# Binding a DUF473 domain-containing protein, one substitution at a time

The starting design was an 85-residue helical minibinder that lay with its first helix along the target, a DUF473 domain-containing protein, while its second and third helices added supporting contacts. Nothing was assayed: all structures and effects on binding here are model predictions.

Target sequence: MKCAALTSISPDIIKELKSGRPRTIELQSTHNIVTVAEVEPGPDTHIFMTSTDVEDLSPGDAGICVFVLSTSLSMKRVVEFSQGGTMYEERERVSARVQVKFCATSVIKGVYRDGLMKPTKVEVLKSSCYHAG

Starting binder sequence: LSLREIRKLLYDFLALYLFFMKNKKTLTLNQKRRALNSLKYHYKKITERVPLDTAEGRRAVKMMAEQLDEVARMVAEAEGRGDPN

Predicted starting complex, target first:
Amino acid sequence: MKCAALTSISPDIIKELKSGRPRTIELQSTHNIVTVAEVEPGPDTHIFMTSTDVEDLSPGDAGICVFVLSTSLSMKRVVEFSQGGTMYEERERVSARVQVKFCATSVIKGVYRDGLMKPTKVEVLKSSCYHAG
Amino acid sequence: LSLREIRKLLYDFLALYLFFMKNKKTLTLNQKRRALNSLKYHYKKITERVPLDTAEGRRAVKMMAEQLDEVARMVAEAEGRGDPN
């Protein structure tokens, strides 16, 4: 089973999700944002989550599978000051929010990196989370 | 420039492009203009820093140029319609 991966997720968030309560997570890394932007939420949609960084994914790494209940992307204006506040830069930043619910514990079976423009995906082995997919 | 740094530059652009495409029907004209300006900024950084000595680097830059042109056309069309700010 090949699916999207959210990486560098706080271990505390992963622990809380295992309790089964749905949670909305704000995503900061551009890899996670692009990943979520390409995921279609739905009752049978699931993704892999791990605390491991995207560059360090390897077979045998542990994580969880979660159902994706909703996603949203937003753009906000960020102003940064430099040189003691005498100069500033304005830029648009994207952030993403994803609402997820625990499905199963899982381990990475394979890692797929299909190019610079494509998010890393994983094949996982999981214990109990199977809806039509 | 490391592969990680290259990917970060490309993904800064891609995240904003995907945001624009998913929300183009709800963005105000001002929001569209700001997104386009930020896409231009990221594209300029990409063309200045991403090596073009690999086919993959050249392909990525070409795709982003096409995406930028697509967004620019959509903003111009919205301006022509007089979409609300």
């Amino acid at each position: 089973m090949k699916c999207a991966a959210l990486t560098s997720i706080s271990p505390d968030i992963i622990k809380e999700l295992k309790s089964g309560r749905p949670r909305t997570i704000e995503l900061q890394s551009t890899h996670n944002i692009v990943t979520v932007a390409e995921v279609e939420p739905g009752p049978d949609t699931h993704i892999f989550m791990t605390s491991t960084d995207v560059e360090d994914l390897s077979p045998g790494d542990a994580g969880i599978c979660v159902f994706v209940l909703s996603t949203s992307l937003s753009m906000k204006r960020v102003v940064e000051f430099s040189q003691g506040g005498t100069m500033y830069e304005e830029r648009e930043r994207v952030s993403a929010r994803v609402q997820v619910k625990f499905c199963a514990t899982s381990v990475i079976k394979g890692v797929y990196r299909d190019g610079l423009m494509k998010p890393t995906k994983v094949e996982v082995l999981k214990s109990s989370c199977y809806h039509a997919g | 420039l490391s592969l990680r740094e290259i990917r970060k530059l490309l993904y800064d652009f891609l995240a904003l492009y995907l945001f624009f495409m998913k929300n183009k029907k709800t963005l105000t004209l001002n929001q569209k203009r700001r997104a386009l300006n930020s896409l231009k900024y990221h594209y300029k950084k990409i063309t200045e820093r991403v090596p073009l000595d690999t086919a993959e680097g050249r392909r990525a830059v070409k795709m982003m140029a096409e995406q930028l042109d697509e967004v620019a056309r959509m903003v111009a069309e919205a301006e022509g319609r007089g979409d609300p700010n």

Helix 1 spanned most of the site. Its Y11, L14 and L18 met the target helix around V34, while its L16 and F19 reached the strands carrying M75 and V94. Helix 2 also faced those strands, and helix 3 joined helix 1 around the target loop bearing L116 and M117.

Each step made a substitution in the incumbent, meaning the best design so far, and only predicted improvements were carried forward.

## Step 1: L10->W

Binder L10, in helix 1, rested against target L116. Predicted binding after L10->W was reduced. The tryptophan lay against target M117 instead, and binder Y11 lost its contact with that methionine. The large indole may have crowded its neighbour away from the loop, so leucine stayed.

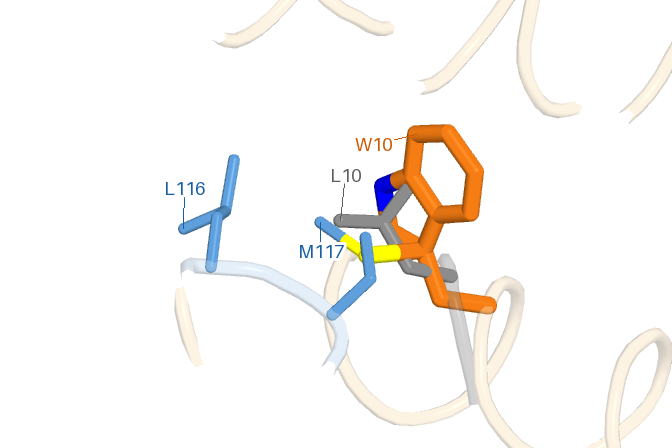
L10->W beside target L116 and M117, with the old side chain in gray, the new one in orange and target residues in blue. Only one of the repeated predictions is pictured each time, with dashes for its possible hydrogen bonds; the discussion ignores those that don't recur across predictions.

## Step 2: M64->L

Binder M64 met target M117 from helix 3. In the model, the M64->L variant seemed to bind about as strongly as the incumbent. Leucine kept the contact, suggesting that either medium-sized hydrophobic side chain could cover the target methionine.

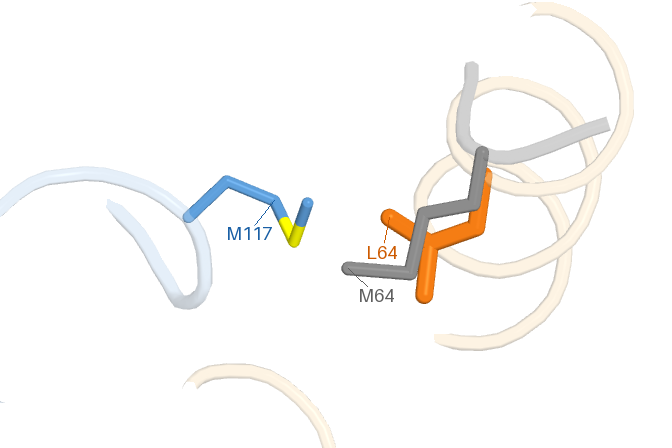
M64->L next to target M117.

## Step 3: L14->I

In helix 1, binder L14 touched both V34 and M117 of the target. With L14->I, recognition was expected to continue unaltered. Isoleucine reached the same partners, so moving the branch point of the side chain apparently mattered little here.

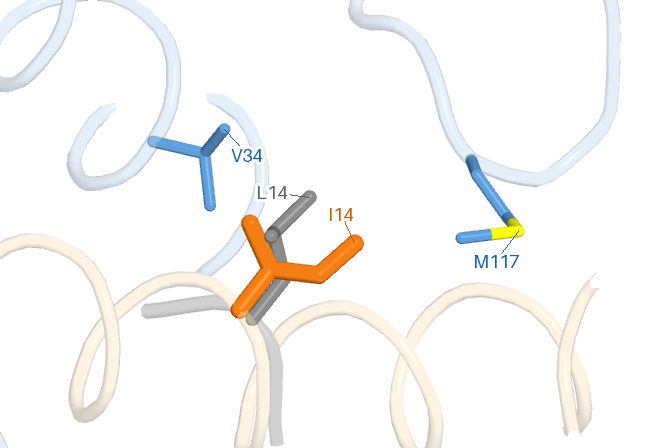
L14->I with target V34 and M117.

## Step 4: L3->T

Binder L3, near the start of helix 1, leaned on target L116. Computed affinity following L3->T was maintained relative to the incumbent. The smaller, more polar threonine only grazed L116, which implied that the leucine contact had contributed little.

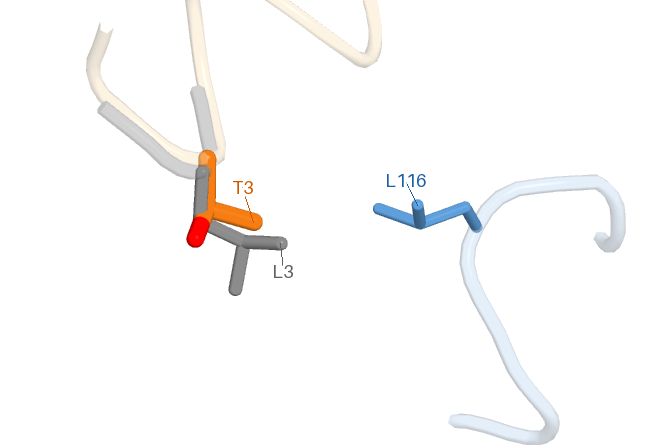
L3->T near target L116.

## Step 5: L3->F

The same leucine beside target L116 was next exchanged for an aromatic residue. L3->F was predicted to be an equally effective binder. Phenylalanine held the L116 contact, but since neither a smaller nor a larger side chain changed the outcome, the position looked permissive.

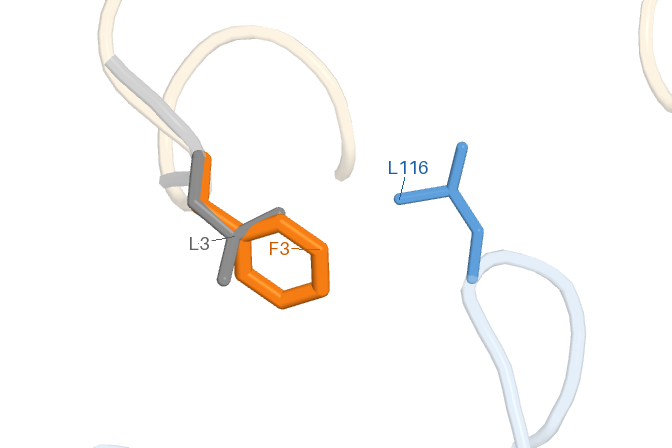
L3->F alongside target L116.

## Step 6: G57->M

Binder G57, in helix 3, had no consistent contact with the target. Modelled binding after G57->M improved, and the variant became the incumbent. Methionine only brushed target L116, so the contacts hardly explained the gain. One possibility is that replacing flexible glycine with a good helix former steadied this part of helix 3 beside the target loop.

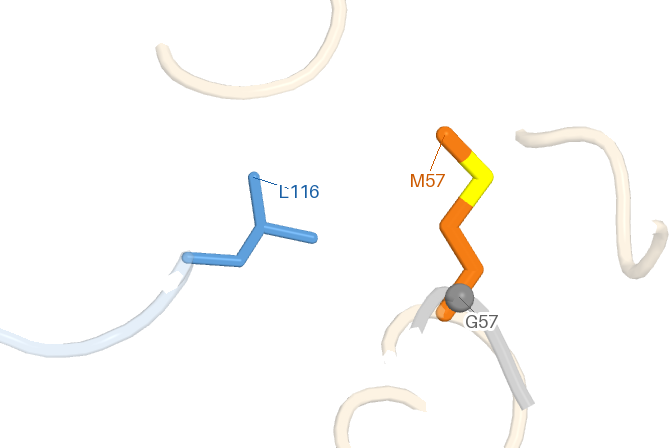
G57->M shown with target L116.

## Step 7: E56->L

Neighbouring binder E56 lay against target L116 and hydrogen-bonded to its backbone. The E56->L variant appeared, in the prediction, to bind less strongly than the incumbent. Leucine still touched L116, but its side chain could not make the hydrogen bond, the likeliest cause of the decline. Elsewhere, binder A15 lost contact with target I33, while binder S38 gained a hydrogen bond to the backbone of target E92.

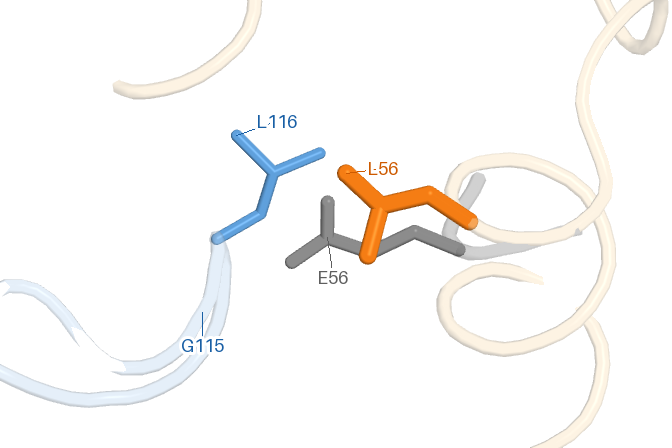
E56->L by target G115 and L116.

## Step 8: Y11->S

Binder Y11 reached from helix 1 across target T30, H31, V34 and M117, and hydrogen-bonded to the K118 backbone. With Y11->S, predicted recognition went on unaltered. Serine retained only T30, and binder R7 came near the like-charged target R113. The contacts did not explain why so much could be given up without evident cost.

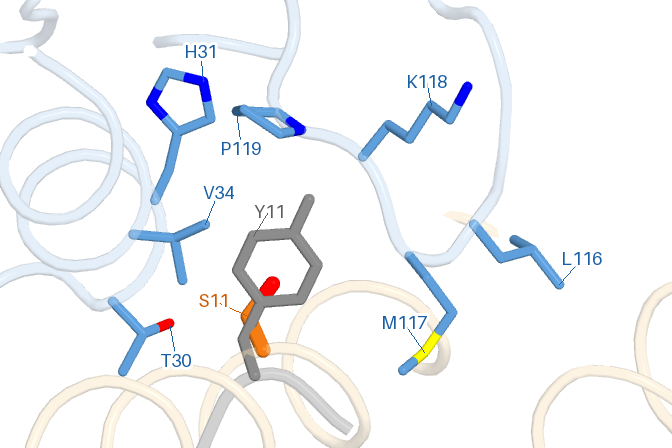
Y11->S among target T30, H31, V34, M117 and K118.

## Step 9: L18->K

Further along helix 1, binder L18 covered target V34 and A37. Modelled affinity following L18->K held at the incumbent's level. Lysine kept A37 and exchanged the V34 contact for a salt bridge to target E38, while binder K22 stopped resting on A37. The new charge pair may have roughly offset the lost packing.

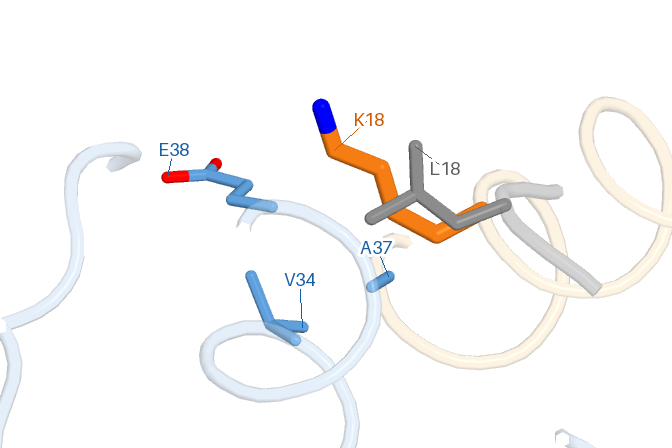
L18->K with target V34, A37 and E38.

## Step 10: S38->Y

Binder S38, in helix 2, sat against target E92. As a variant of the incumbent, S38->Y was computed to bind about equally well. Tyrosine kept that contact and added a hydrogen bond to the E92 backbone. Such a bond may merely replace one with water, bringing little net benefit.

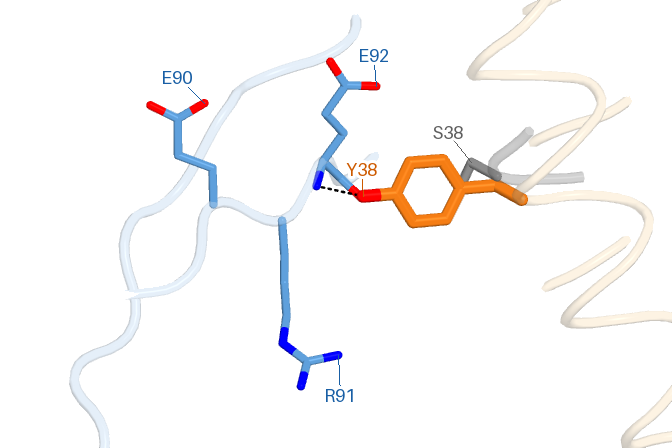
S38->Y beside target E90, R91 and E92.

## Step 11: A35->I

Binder A35, also in helix 2, made only glancing contact with target M75. Predicted binding after A35->I fell. Isoleucine engaged M75 more fully, but binder Y11, A15 and S38 lost their respective contacts with target M117, I33 and E92. Binder R4 gained a salt bridge to target D53, and binder R7 approached the positive target R113. Such scattered changes suggested that the added bulk shifted how the whole binder sat.

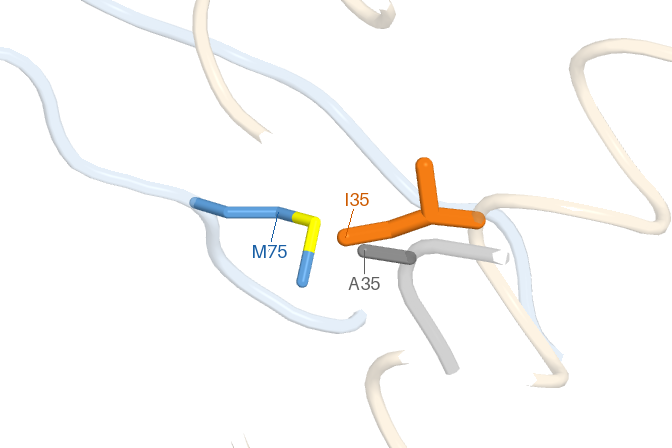
A35->I next to target M75.

## Step 12: Y11->V

This step returned to binder Y11, which linked the target helix at T30, H31 and V34 to the loop at M117 and K118. The modelled Y11->V variant seemed to bind less strongly than the incumbent. Valine touched just T30 and V34, and binder R4 gained a salt bridge to target E55. Lost contacts alone were a poor explanation, since serine had lost more. Valine's beta-branched shape may have fitted this spot in the helix badly.

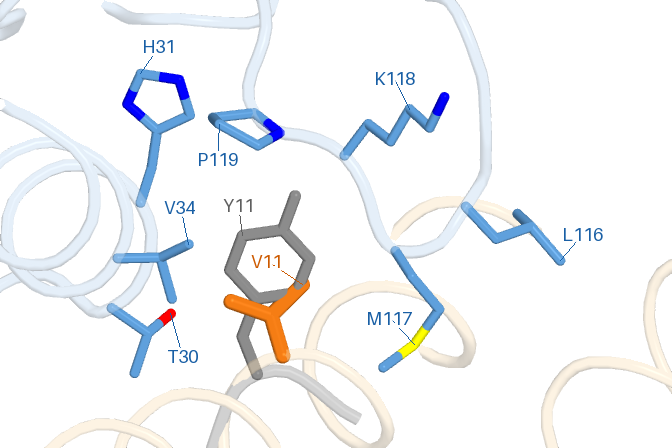
Y11->V amid target T30, H31, V34, M117 and K118.

## Step 13: L16->F

Binder L16, in helix 1, contacted V94 on the target's strands. With L16->F, recognition was predicted to improve, and the substitution joined G57->M in the incumbent. Phenylalanine kept V94 and extended to target M75 and E92, and binder R34 also settled against M75. The broad ring probably covered the strand surface more completely, outweighing the contacts lost by binder L14 with target V34 and by binder A15 with target I33.

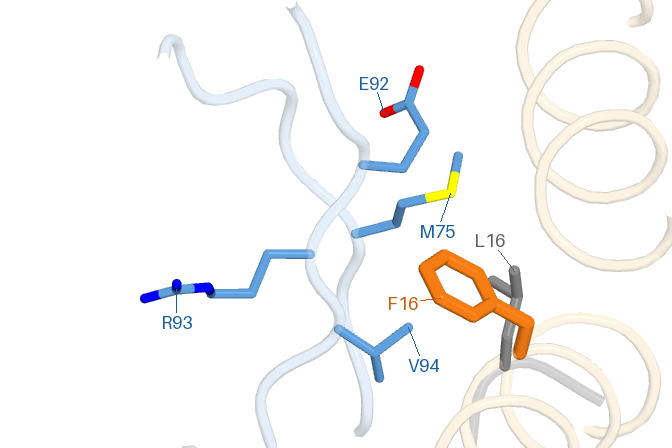
L16->F with target M75, E92, R93 and V94.

## Step 14: F19->W

A helical turn away, binder F19 lay over target L73, S74, M75 and V94. Computed affinity following F19->W decreased against the new incumbent. Tryptophan kept the same partners and binder L14 regained target V34, but binder F16 lost M75, and binder R34 no longer nestled against M75 or E92. The larger ring likely displaced neighbours sharing that surface.

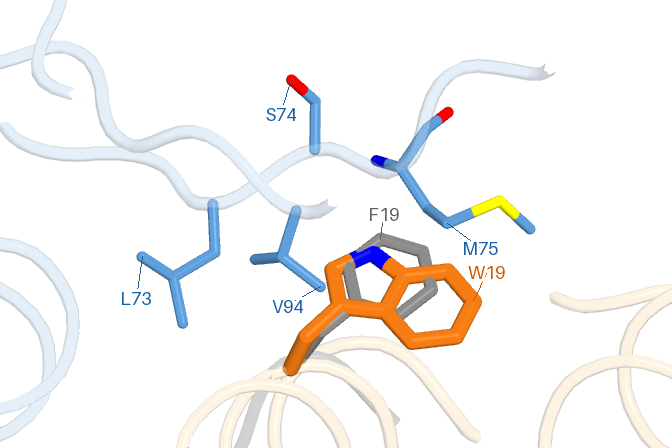
F19->W by target L73, S74, M75 and V94.

## Step 15: Y11->D

Binder Y11, still bridging the target's helix and loop, was replaced with an acidic residue. Y11->D was modelled as a binder about as effective as the incumbent. Aspartate touched only target T30 and V34, and binder L10 lost target M117. However, binder D12 gained a hydrogen bond to T30 and binder A15 moved against it, perhaps compensating. Aspartate had the same partners as valine, which again pointed to side-chain shape as valine's problem.

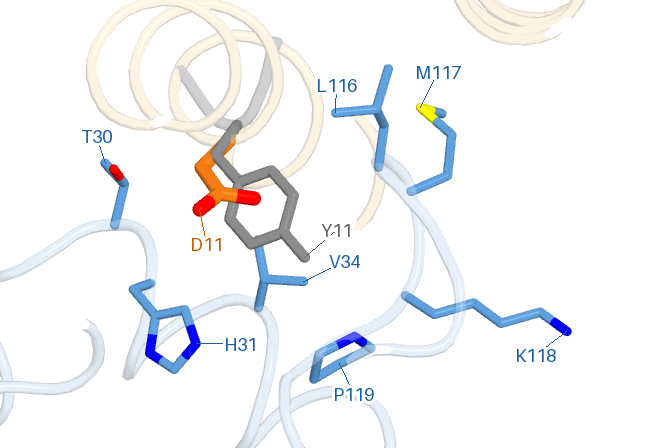
Y11->D near target T30, H31, V34, M117 and K118.

## Step 16: A35->I

With F16 now present, binder A35 already rested on target M75 when A35->I was tried again. Predicted binding was reduced. Isoleucine kept M75, but binder K22 lost target L73, binder N23 lost its hydrogen bond to the L73 backbone, and binder S38 lost target E92. In both backgrounds, isoleucine seemed too bulky to let the surrounding interface close.

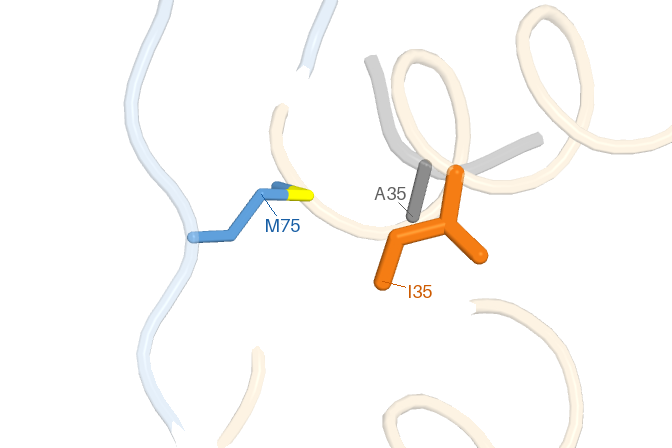
A35->I shown beside target M75.

## Step 17: F19->M

Binder F19, spanning target L73, S74, M75 and V94, was exchanged for a flexible side chain. The F19->M variant seemed, by computation, to bind about as strongly as the incumbent. Methionine reached all the same residues, although binder K22 and S38 slipped off target L73 and E92, respectively. An aromatic ring was apparently optional if the side chain could follow the surface.

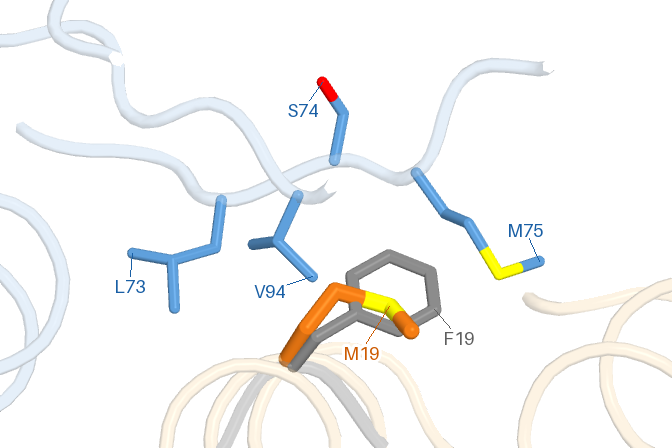
F19->M with target L73, S74, M75 and V94.

## Step 18: R7->D

Binder R7, in helix 1, formed a salt bridge with target E55. With the charge reversal R7->D, recognition was expected to remain much the same. Aspartate lost the bridge and only skimmed target M117, while binder L14 regained target V34. The bridge probably contributed little, as is common where water competes for charged groups.

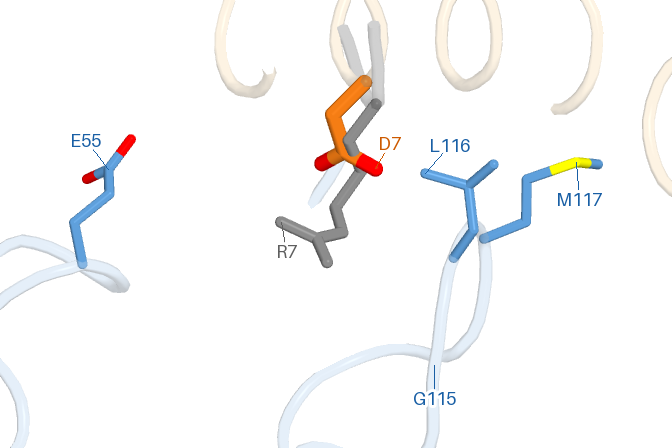
R7->D with target E55, G115, L116 and M117.

## The resulting design

The best design overall carried G57->M and L16->F. It was predicted to bind far better than the start, and its interface was modelled with confidence.

Final binder sequence: LSLREIRKLLYDFLAFYLFFMKNKKTLTLNQKRRALNSLKYHYKKITERVPLDTAEMRRAVKMMAEQLDEVARMVAEAEGRGDPN

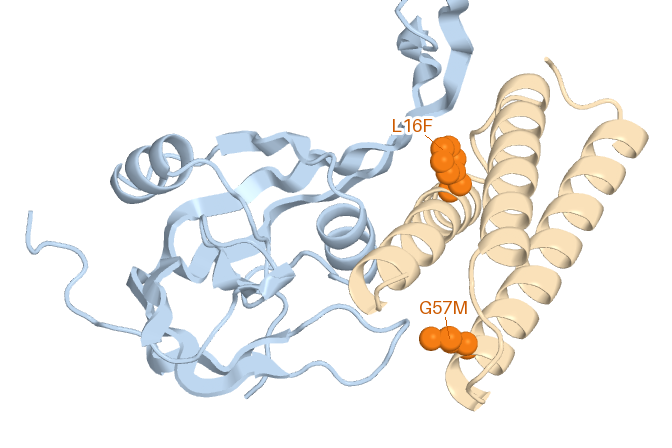
The whole final complex, with the target in pale blue, the binder in pale orange and the side chains changed by L16->F and G57->M as orange spheres.

## What this target wants from a binder

On the target strands around M75 and V94, the predictions favored closely fitted hydrophobic coverage: phenylalanine at binder position 16, phenylalanine or methionine at 19, and a small alanine at 35. They disfavored tryptophan at 19 and isoleucine at 35, both of which cost other residues their contacts.

At the target's L116 and M117 loop, they favored a hydrogen-bonding glutamate over leucine at binder position 56, methionine over glycine at 57, and leucine over tryptophan at 10. Medium-sized hydrophobic residues served at 14 and 64.

Binder positions 3, 7, 18 and 38 tolerated the substitutions tried, and position 11, despite tyrosine's wide reach, accepted serine or aspartate, though not valine. A new salt bridge at 18 or hydrogen bond at 38 brought no predicted gain. Overall, the predictions favored covering the strands without crowding them and preserving the hydrogen bond from binder E56 to the target loop's backbone.